The target was BolA-like protein 2 from Muroidea.

Target sequence: MELSADYLREKLRRDLEAEHVEVEDTTFNRCATSFRVLVVSAKFEGKPLLQRHRLVNECLAEELPHIHAFEQKTLTPEQWTQEWRKCGTQA

Starting nanobody, numbered sequentially along the chain: QVQLQESGGGLVQPGGSLTLSCAASGYTISNYYMGWFRQAPGKENEGVAAIFTKYGTTTYADSVKGRFTISRDNAKDTVYLRMNSLKPEDTAIYYCASAGSFLIDFKGFDYWGQGTQVTVSS

Backbone model:
Amino acid sequence: MELSADYLREKLRRDLEAEHVEVEDTTFNRCATSFRVLVVSAKFEGKPLLQRHRLVNECLAEELPHIHAFEQKTLTPEQWTQEWRKCGTQA
Amino acid sequence: QVQLQESGGGLVQPGGSLTLSCAASGYTISNYYMGWFRQAPGKENEGVAAIFTKYGTTTYADSVKGRFTISRDNAKDTVYLRMNSLKPEDTAIYYCASAGSFLIDFKGFDYWGQGTQVTVSS
Repeated sequence: MELSADYLREKLRRDLEAEHVEVEDTTFNRCATSFRVLVVSAKFEGKPLLQRHRLVNECLAEELPHIHAFEQKTLTPEQWTQEWRKCGTQA
Repeated sequence: QVQLQESGGGLVQPGGSLTLSCAASGYTISNYYMGWFRQAPGKENEGVAAIFTKYGTTTYADSVKGRFTISRDNAKDTVYLRMNSLKPEDTAIYYCASAGSFLIDFKGFDYWGQGTQVTVSS
């Protein structure tokens, strides 16, 4: 199965109704397929970290067995706003 | 090394419009985010708008949604901030910034311009 960053992004965006998804292909040296994802969804509101990660894992249940390394960050829209806006406070 | 150069700031009346430009130079195709931040006198620097360059996804501070639009010209490595319906509260030095990696690690923006002044006053 051929997995791409675009494919994963669209599936996560659609299935989790995410307002923002980033997917980075981290495959090295022609080794096994690997990805890092950032998912911002209102579906994460009120959920602890492990439960938010479980939602992503359930969404990608068919894909994960074919992925060698998978890293994720799951944020609510409010957490996302606070994080990216704070990235400019290093002045 | 990436260098960012802002332009387009100035004095404008309330309700007016300005468009800021940020030209990126240097050899890099790994800029994942470009964005605008602003700092008003006596205030902390705050994010205004950002664009994820690969997909064109945009995000805005709540205070500017519906009034400001961030866009990018990939052919020129230039990011724009179109500011409409300007208010005195928008008065600030506006900085262009870029991030060379995903914000997944929360490393912040790596490169910063020198800033351009926007003043909204009658």

All structures and binding effects described here were predicted by computation, and none is an experimental finding.

## Mutant 1: T57L/F106L/G108M

Of the starting design and the T57L/F106L/G108M mutant, the better predicted binder was the starting design, which remained the current lead. In CDR2, T57 had hydrogen-bonded to target R9 and packed against H20, while F106 and G108 in CDR3 only grazed the target. Leucine cannot supply that hydrogen bond, but the mutant could not be placed reliably, and no single substitution could be blamed.

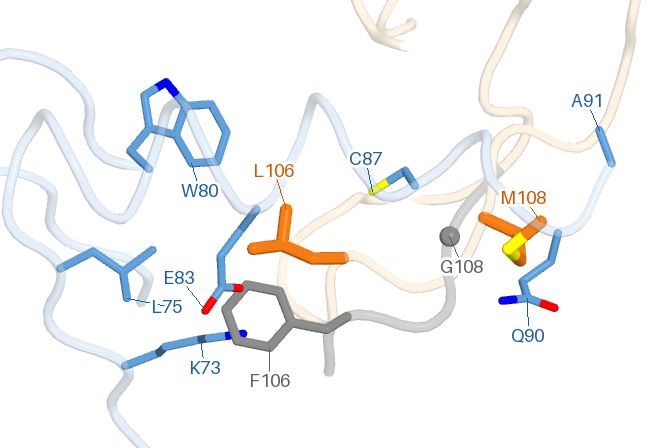
F106L and G108M near target K73, E83 and C87, with old side chains in gray, new ones in orange and target residues in blue. Throughout, dashed lines are the polar contacts of just the one model drawn; the text goes by what most predictions agree on, which may be fewer bonds.

## Mutant 2: Y33F/T57N

Compared with the current lead, Y33F/T57N showed essentially no change in predicted affinity and was not kept. Y33, in CDR1, had hydrogen-bonded to target H20 and E22 and packed against both and W80. Phenylalanine, lacking the hydroxyl, kept only the W80 contact. Binder N57 gave up target R9 but hydrogen-bonded to H20 and the E19 backbone, which may have compensated.

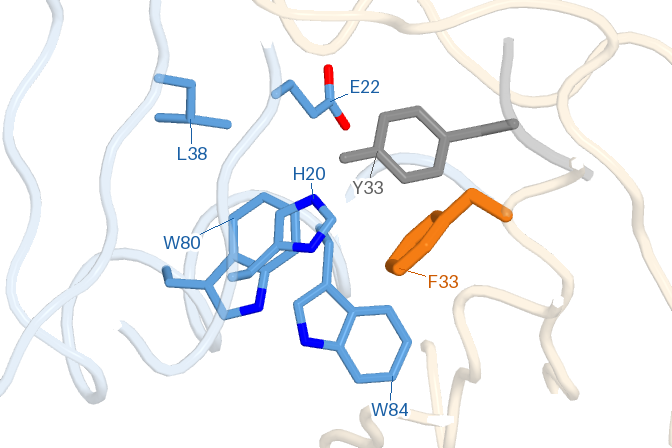
Y33F with target H20, E22 and W80.

## Mutant 3: Y33L/Y55S/K107R

The Y33L/Y55S/K107R change seemed to hurt predicted binding. It removed the aromatic ring and hydroxyl of binder Y33 and shortened Y55, a CDR2 residue that had hydrogen-bonded to target D6 and lain against R9. Binder K107 had made no stable contact. Losing the tyrosines was a plausible cause, although no dependable model of the complex emerged.

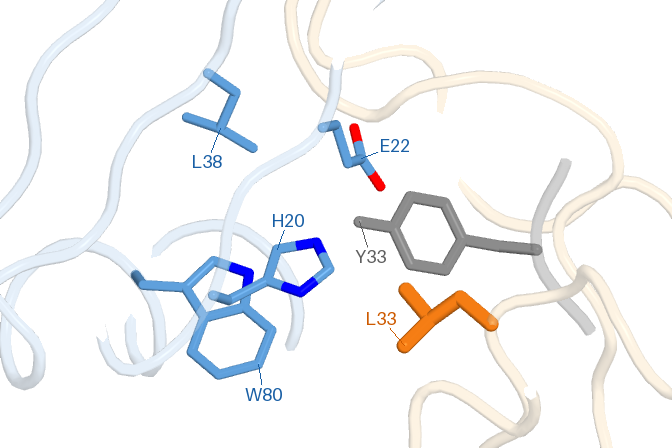
Y33L beside target H20, E22 and W80.

## Mutant 4: T53S/K54S/F106P

Between the current lead and T53S/K54S/F106P, the predictions favored the lead. Binder T53 had no persistent contact, but K54 had formed a salt bridge with target D6, which uncharged serine cannot replace. Proline at 106 would also constrain the CDR3 backbone. Either effect could have contributed, as the mutant's position on the target was unresolved.

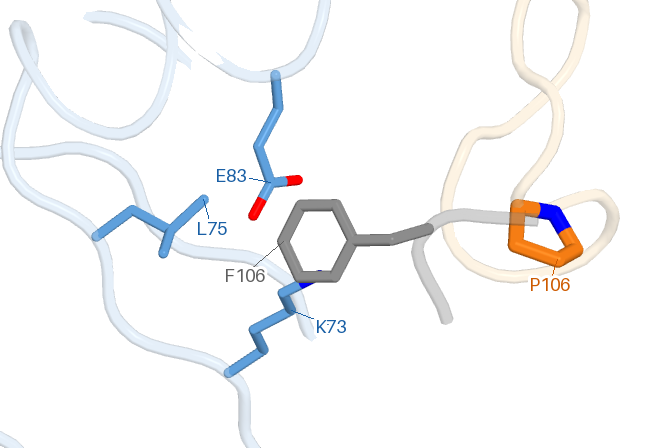
F106P near target K73, L75 and E83.

## Mutant 5: Y33R/T57L

Relative to the current lead, the binder carrying Y33R/T57L lost predicted affinity. Both original residues had packed against target H20, with Y33 hydrogen-bonding to H20 and E22, and T57 to R9. Arginine might in principle pair with target E22, but no reliable binding mode was found to support this.

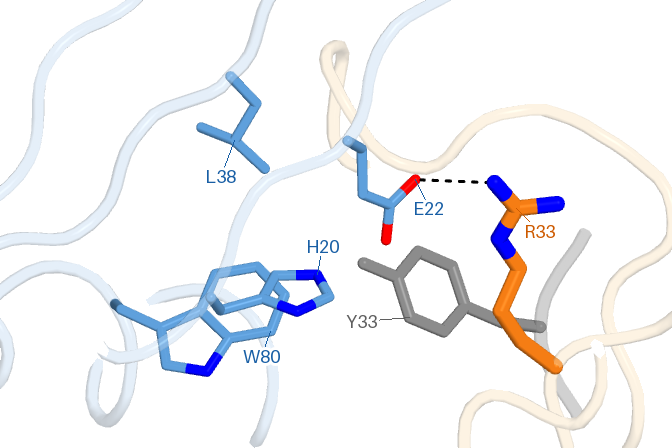
Y33R with target H20, E22 and W80.

## Mutant 6: D105Y

The D105Y substitution appeared to help predicted binding, and this mutant became the current lead. The CDR3 aspartate had made no lasting contact. Tyrosine packed against target L38, K73 and W80 and formed a backbone hydrogen bond with E22. Its ring probably suited the nonpolar surfaces of those side chains better than a short, charged group.

The binder also shifted. Its I104 gained a backbone hydrogen bond with target E22 and packing on W80, while its Y33 lost the hydrogen bond to E22 and the contact with W80. CDR3 thus took over part of the role of CDR1.

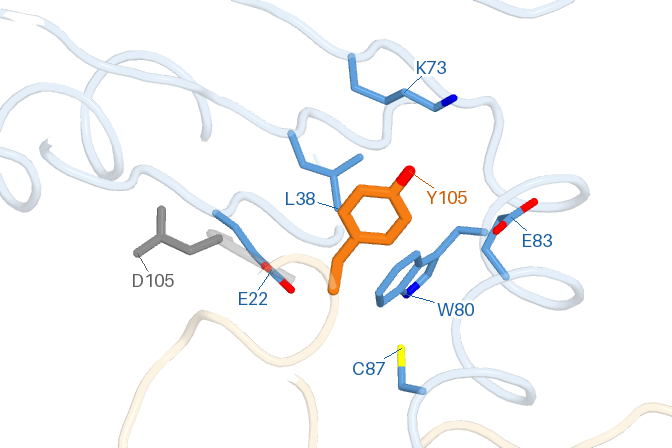
D105Y among target E22, L38, K73 and W80, with the old binder laid onto the new pose.

## Mutant 7: T59L

Of the current lead and the T59L mutant, the lead was by far the better predicted binder. In CDR2, T59 had both packed against target W84 and hydrogen-bonded to it. Leucine touched W80 and W84 but could not form that bond, and binder Y105 lost its backbone hydrogen bond with target E22. In this setting, the larger side chain may have disturbed the seating of CDR3.

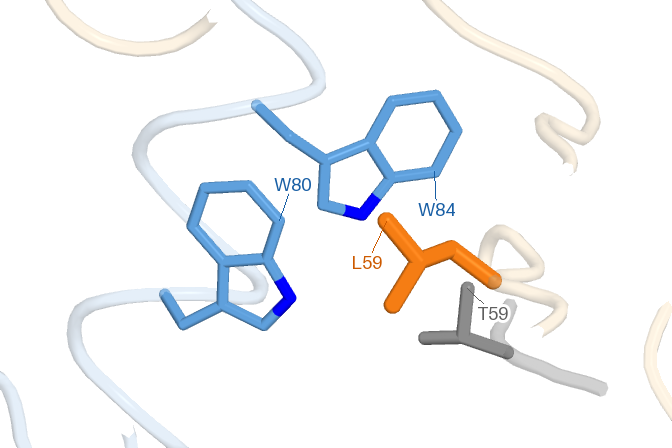
T59L against target W80 and W84.

## Mutant 8: Y105W

In comparison to the current lead, Y105W showed a large loss of predicted affinity. The binder moved, and tryptophan lay against target R36 and K73, without the tyrosine's packing on L38 and W80 or its backbone bond to E22. Binder L103 also left target E22 and E24. The larger ring system apparently did not fit the tyrosine's site.

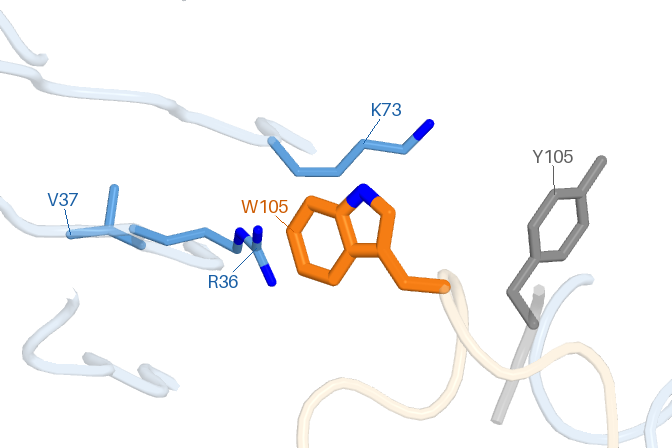
Y105W near target R36, V37 and K73, with the old binder superposed on the new pose.

## Mutant 9: Y55L

The Y55L substitution seemed to make little difference to predicted binding and was not carried forward. In the current lead, Y55 only brushed target R9 and E10, and leucine made no consistent contact. This CDR2 position had presumably become peripheral once the binder shifted.

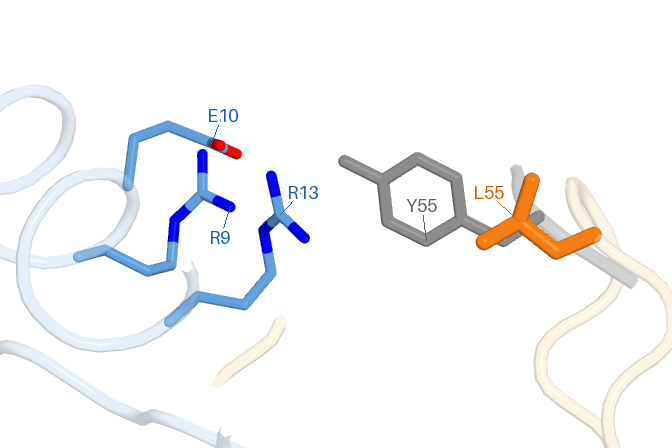
Y55L near target R9, E10 and R13.

## Mutant 10: A50V/G108F

Between the current lead and A50V/G108F, the mutant was the better predicted binder, and it became the lead. Valine at CDR2 position 50 packed on target W84 as alanine had, perhaps more fully. F108, like the glycine before it, scarcely touched target C87. The binder shifted again, with Y33 regaining target E22 and W80 and G47 losing its backbone hydrogen bond to target R85. The gain could not be assigned to either substitution alone.

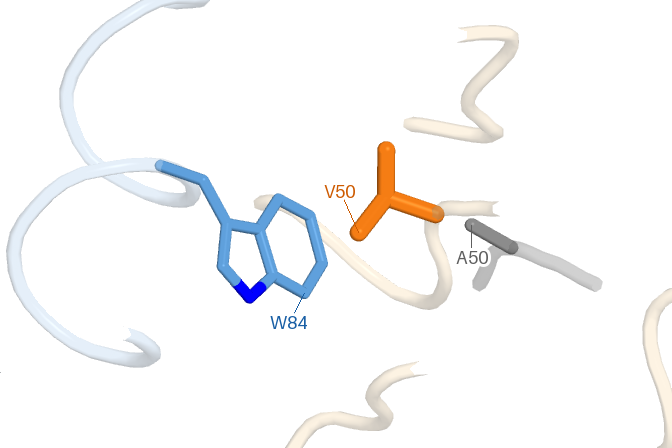
A50V against target W84.

## Mutant 11: V50A/T59L

Compared with the current lead, V50A/T59L lost much predicted affinity. Binder position 50 still touched target W84. T59 had by now been hydrogen-bonding to target W80, and leucine kept its packing on W80 and W84 without that bond. Binder Y33 and T57 also lost interactions with target H20. The result resembled mutant 7 and did not establish the value of valine.

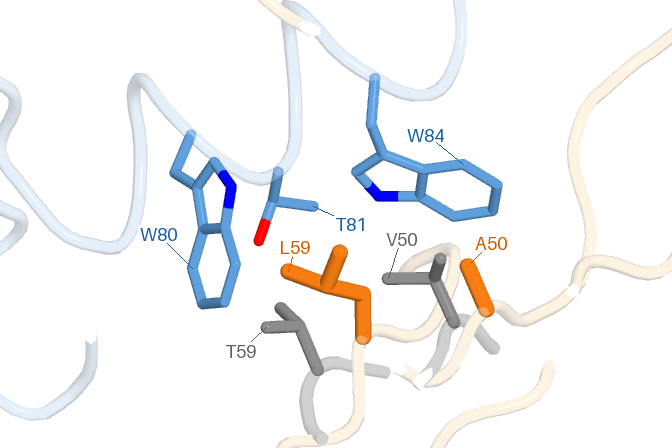
V50A and T59L with target W80, T81 and W84.

## Mutant 12: T57S/I104E/F109L

The T57S/I104E/F109L change appeared to hurt predicted binding severely. Binder S57 kept a hydrogen bond to target H20, though not the packing, and L109 still packed on target C87. Binder I104 had rested against target L38, L75, W80 and E83. Glutamate instead formed a salt bridge with R36, close to the like charge of E24. Leaving a largely hydrophobic patch for this mixed environment was a likely cost, though it was not tested alone.

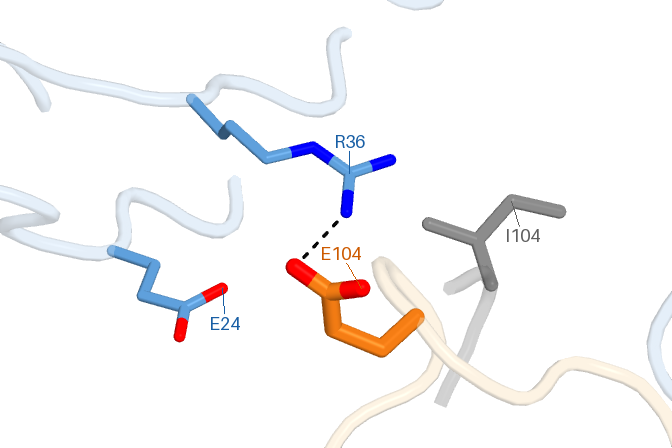
I104E with target E24 and R36, with the old binder laid onto the new pose.

## Mutant 13: T59L

Of the current lead and its T59L mutant, the lead was predicted to bind far better. The substitution removed the hydroxyl that bonded to target W80, and no trustworthy placement was obtained. T59L was therefore damaging in this background even with binder V50 retained.

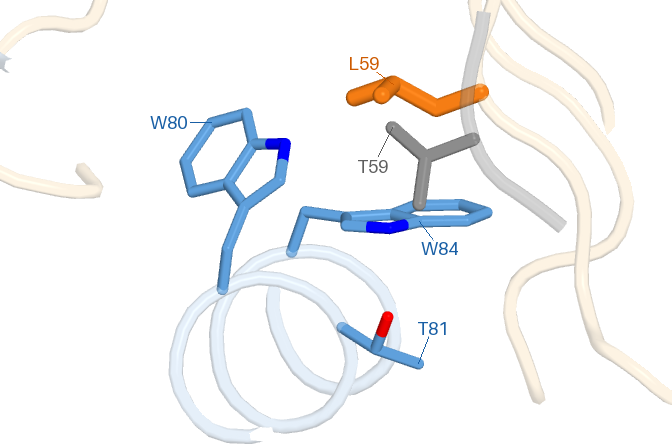
T59L near target W80, T81 and W84.

## Mutant 14: F108G

Relative to the current lead, the F108G reversion lowered predicted affinity. Phenylalanine had only grazed target C87, so direct contact hardly explained the loss. Binder G47 recovered its backbone bond to target R85, but packing of binder F37 on target W84, T57 on H20 and L103 on C87 disappeared. F108 may have supported this particular orientation indirectly.

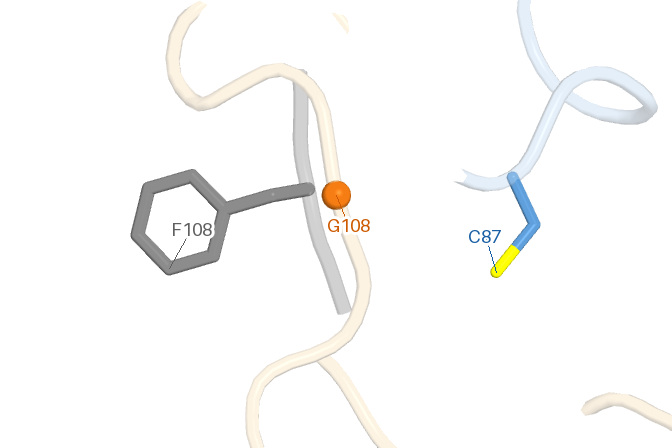
F108G beside target C87.

## Mutant 15: Y33W/T59L/F108G

The Y33W/T59L/F108G change seemed to help predicted binding, and the mutant became the current lead. W33 merely brushed target H20, giving up the tyrosine's hydrogen bonds and packing. Binder L59 packed on target W80 and W84, and G108 lay lightly against C87. The binder shifted so that F52 left target H20 and E22, F102 and L103 respectively took up those residues, and G47 again bonded to the backbone of target R85.

T59L and F108G had each been unfavorable alone in the same background. Tryptophan may have encouraged an orientation that accommodated them, but Y33W was never tested separately, so the gain belonged to the combination.

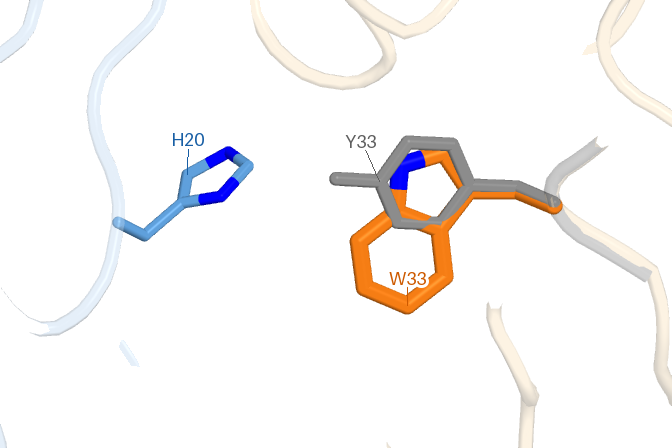
Y33W near target H20, with the old binder superposed on the new pose.

## Mutant 16: G108S

Between the current lead and G108S, the predictions strongly favored the lead. Serine added a hydrogen bond to the backbone of target C87, which glycine had only grazed, so the contacts did not explain the loss. In this orientation, CDR3 may have needed glycine's small size or conformational freedom.

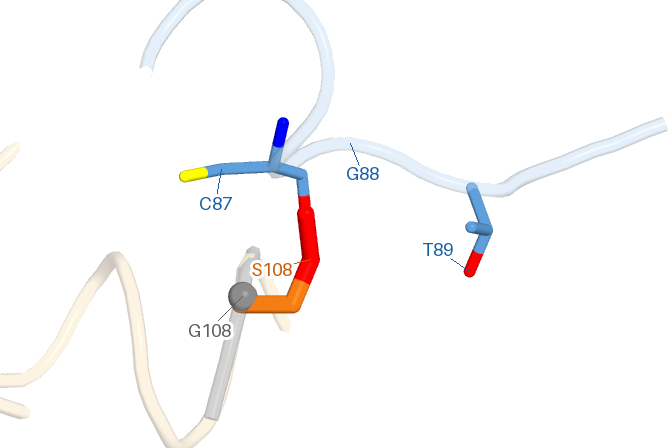
G108S with target C87, G88 and T89.

## Mutant 17: Y105F/G108Y

In comparison to the current lead, Y105F/G108Y showed a large drop in predicted affinity, and its placement was uncertain. The substitutions removed the hydroxyl from binder Y105, which sat against target L38, K73 and W80, and introduced a bulky ring near target C87. Since serine at 108 had already been costly, the loss did not demonstrate a need for the Y105 hydroxyl.

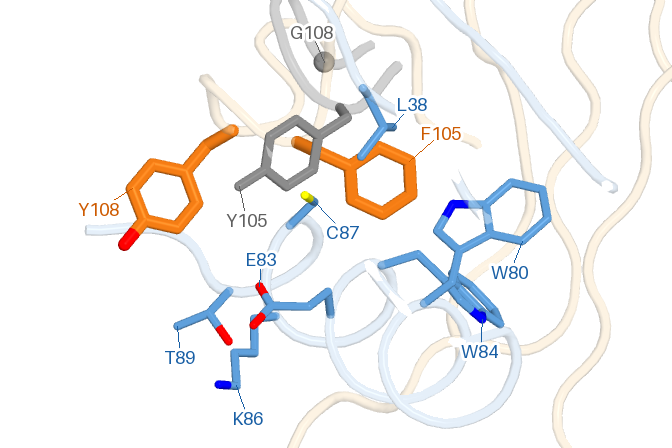
Y105F and G108Y near target L38, W80 and C87.

## Mutant 18: Y105S/F106P

The Y105S/F106P change appeared to damage predicted binding greatly, leaving no credible model of the complex. In the current lead, both binder residues made backbone hydrogen bonds with target E22, and F106 packed against E22, R36, V37 and L38. The substitutions removed both rings, and proline also lacks a backbone amide hydrogen. They probably undermined packing and backbone pairing together.

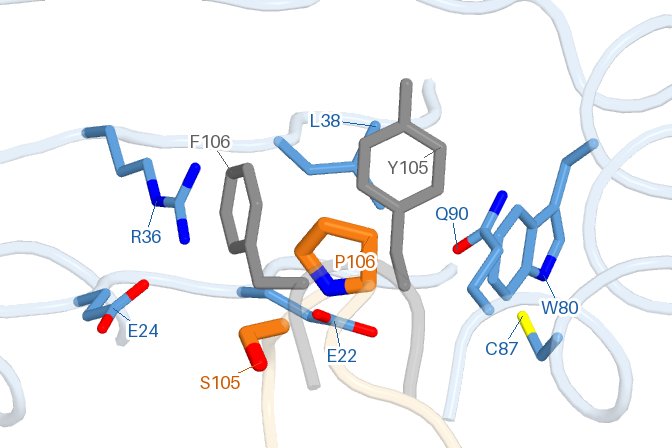
Y105S and F106P near target E22, R36, L38 and W80, with the mutant laid onto the earlier design's pose.

## The resulting design and the target's preferences

The best design overall was mutant 15, which differed from the start by Y33W/A50V/T59L/D105Y. It was predicted to bind far better than the starting nanobody, with a confidently modelled interface.

Final sequence: QVQLQESGGGLVQPGGSLTLSCAASGYTISNYWMGWFRQAPGKENEGVAVIFTKYGTTLYADSVKGRFTISRDNAKDTVYLRMNSLKPEDTAIYYCASAGSFLIYFKGFDYWGQGTQVTVSS

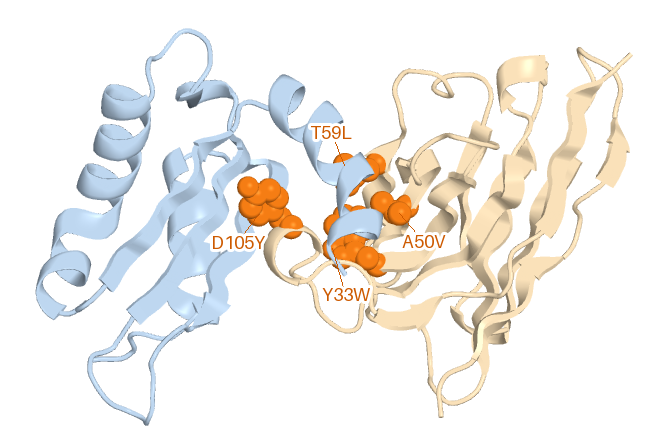
The final complex, with the target in pale blue, the binder in pale orange and side chains that differ from the start as orange spheres.

The predictions favored a CDR3 lying along the target's strands, with binder residues 104 to 106 making backbone hydrogen bonds to target E22. The preferred side chains were hydrophobic or aromatic: I104 on target W80, Y105 against L38, K73 and W80, and F106 across E22, R36, V37 and L38. Tyrosine at 105 had the clearest individual support, outperforming both aspartate and tryptophan. Alongside these, binder F102 covered target H20, L103 lay on E22 and E24, and K107 formed a salt bridge with E24.

The target's helical surface was likewise met mainly by nonpolar groups. Binder V50 and L59 covered target W84, with L59 also reaching W80, while F109 and framework F37 and W112 packed around target C87 and G88. Framework E46 supplied a negative charge for target R85, and G47 bonded to its backbone. Few of these contacts were tested individually.

The predictions disfavored tryptophan at binder position 105 and combinations that placed an acid at 104 or proline at 106. Positions 59 and 108 depended on context. With Y33, threonine at 59 was preferred, as was phenylalanine at 108 alongside V50, whereas the W33 design accommodated leucine at 59 and favored glycine at 108. An added hydrogen bond or salt bridge did not ensure better predicted binding, and the models favored preserving the fit of CDR3 as a whole.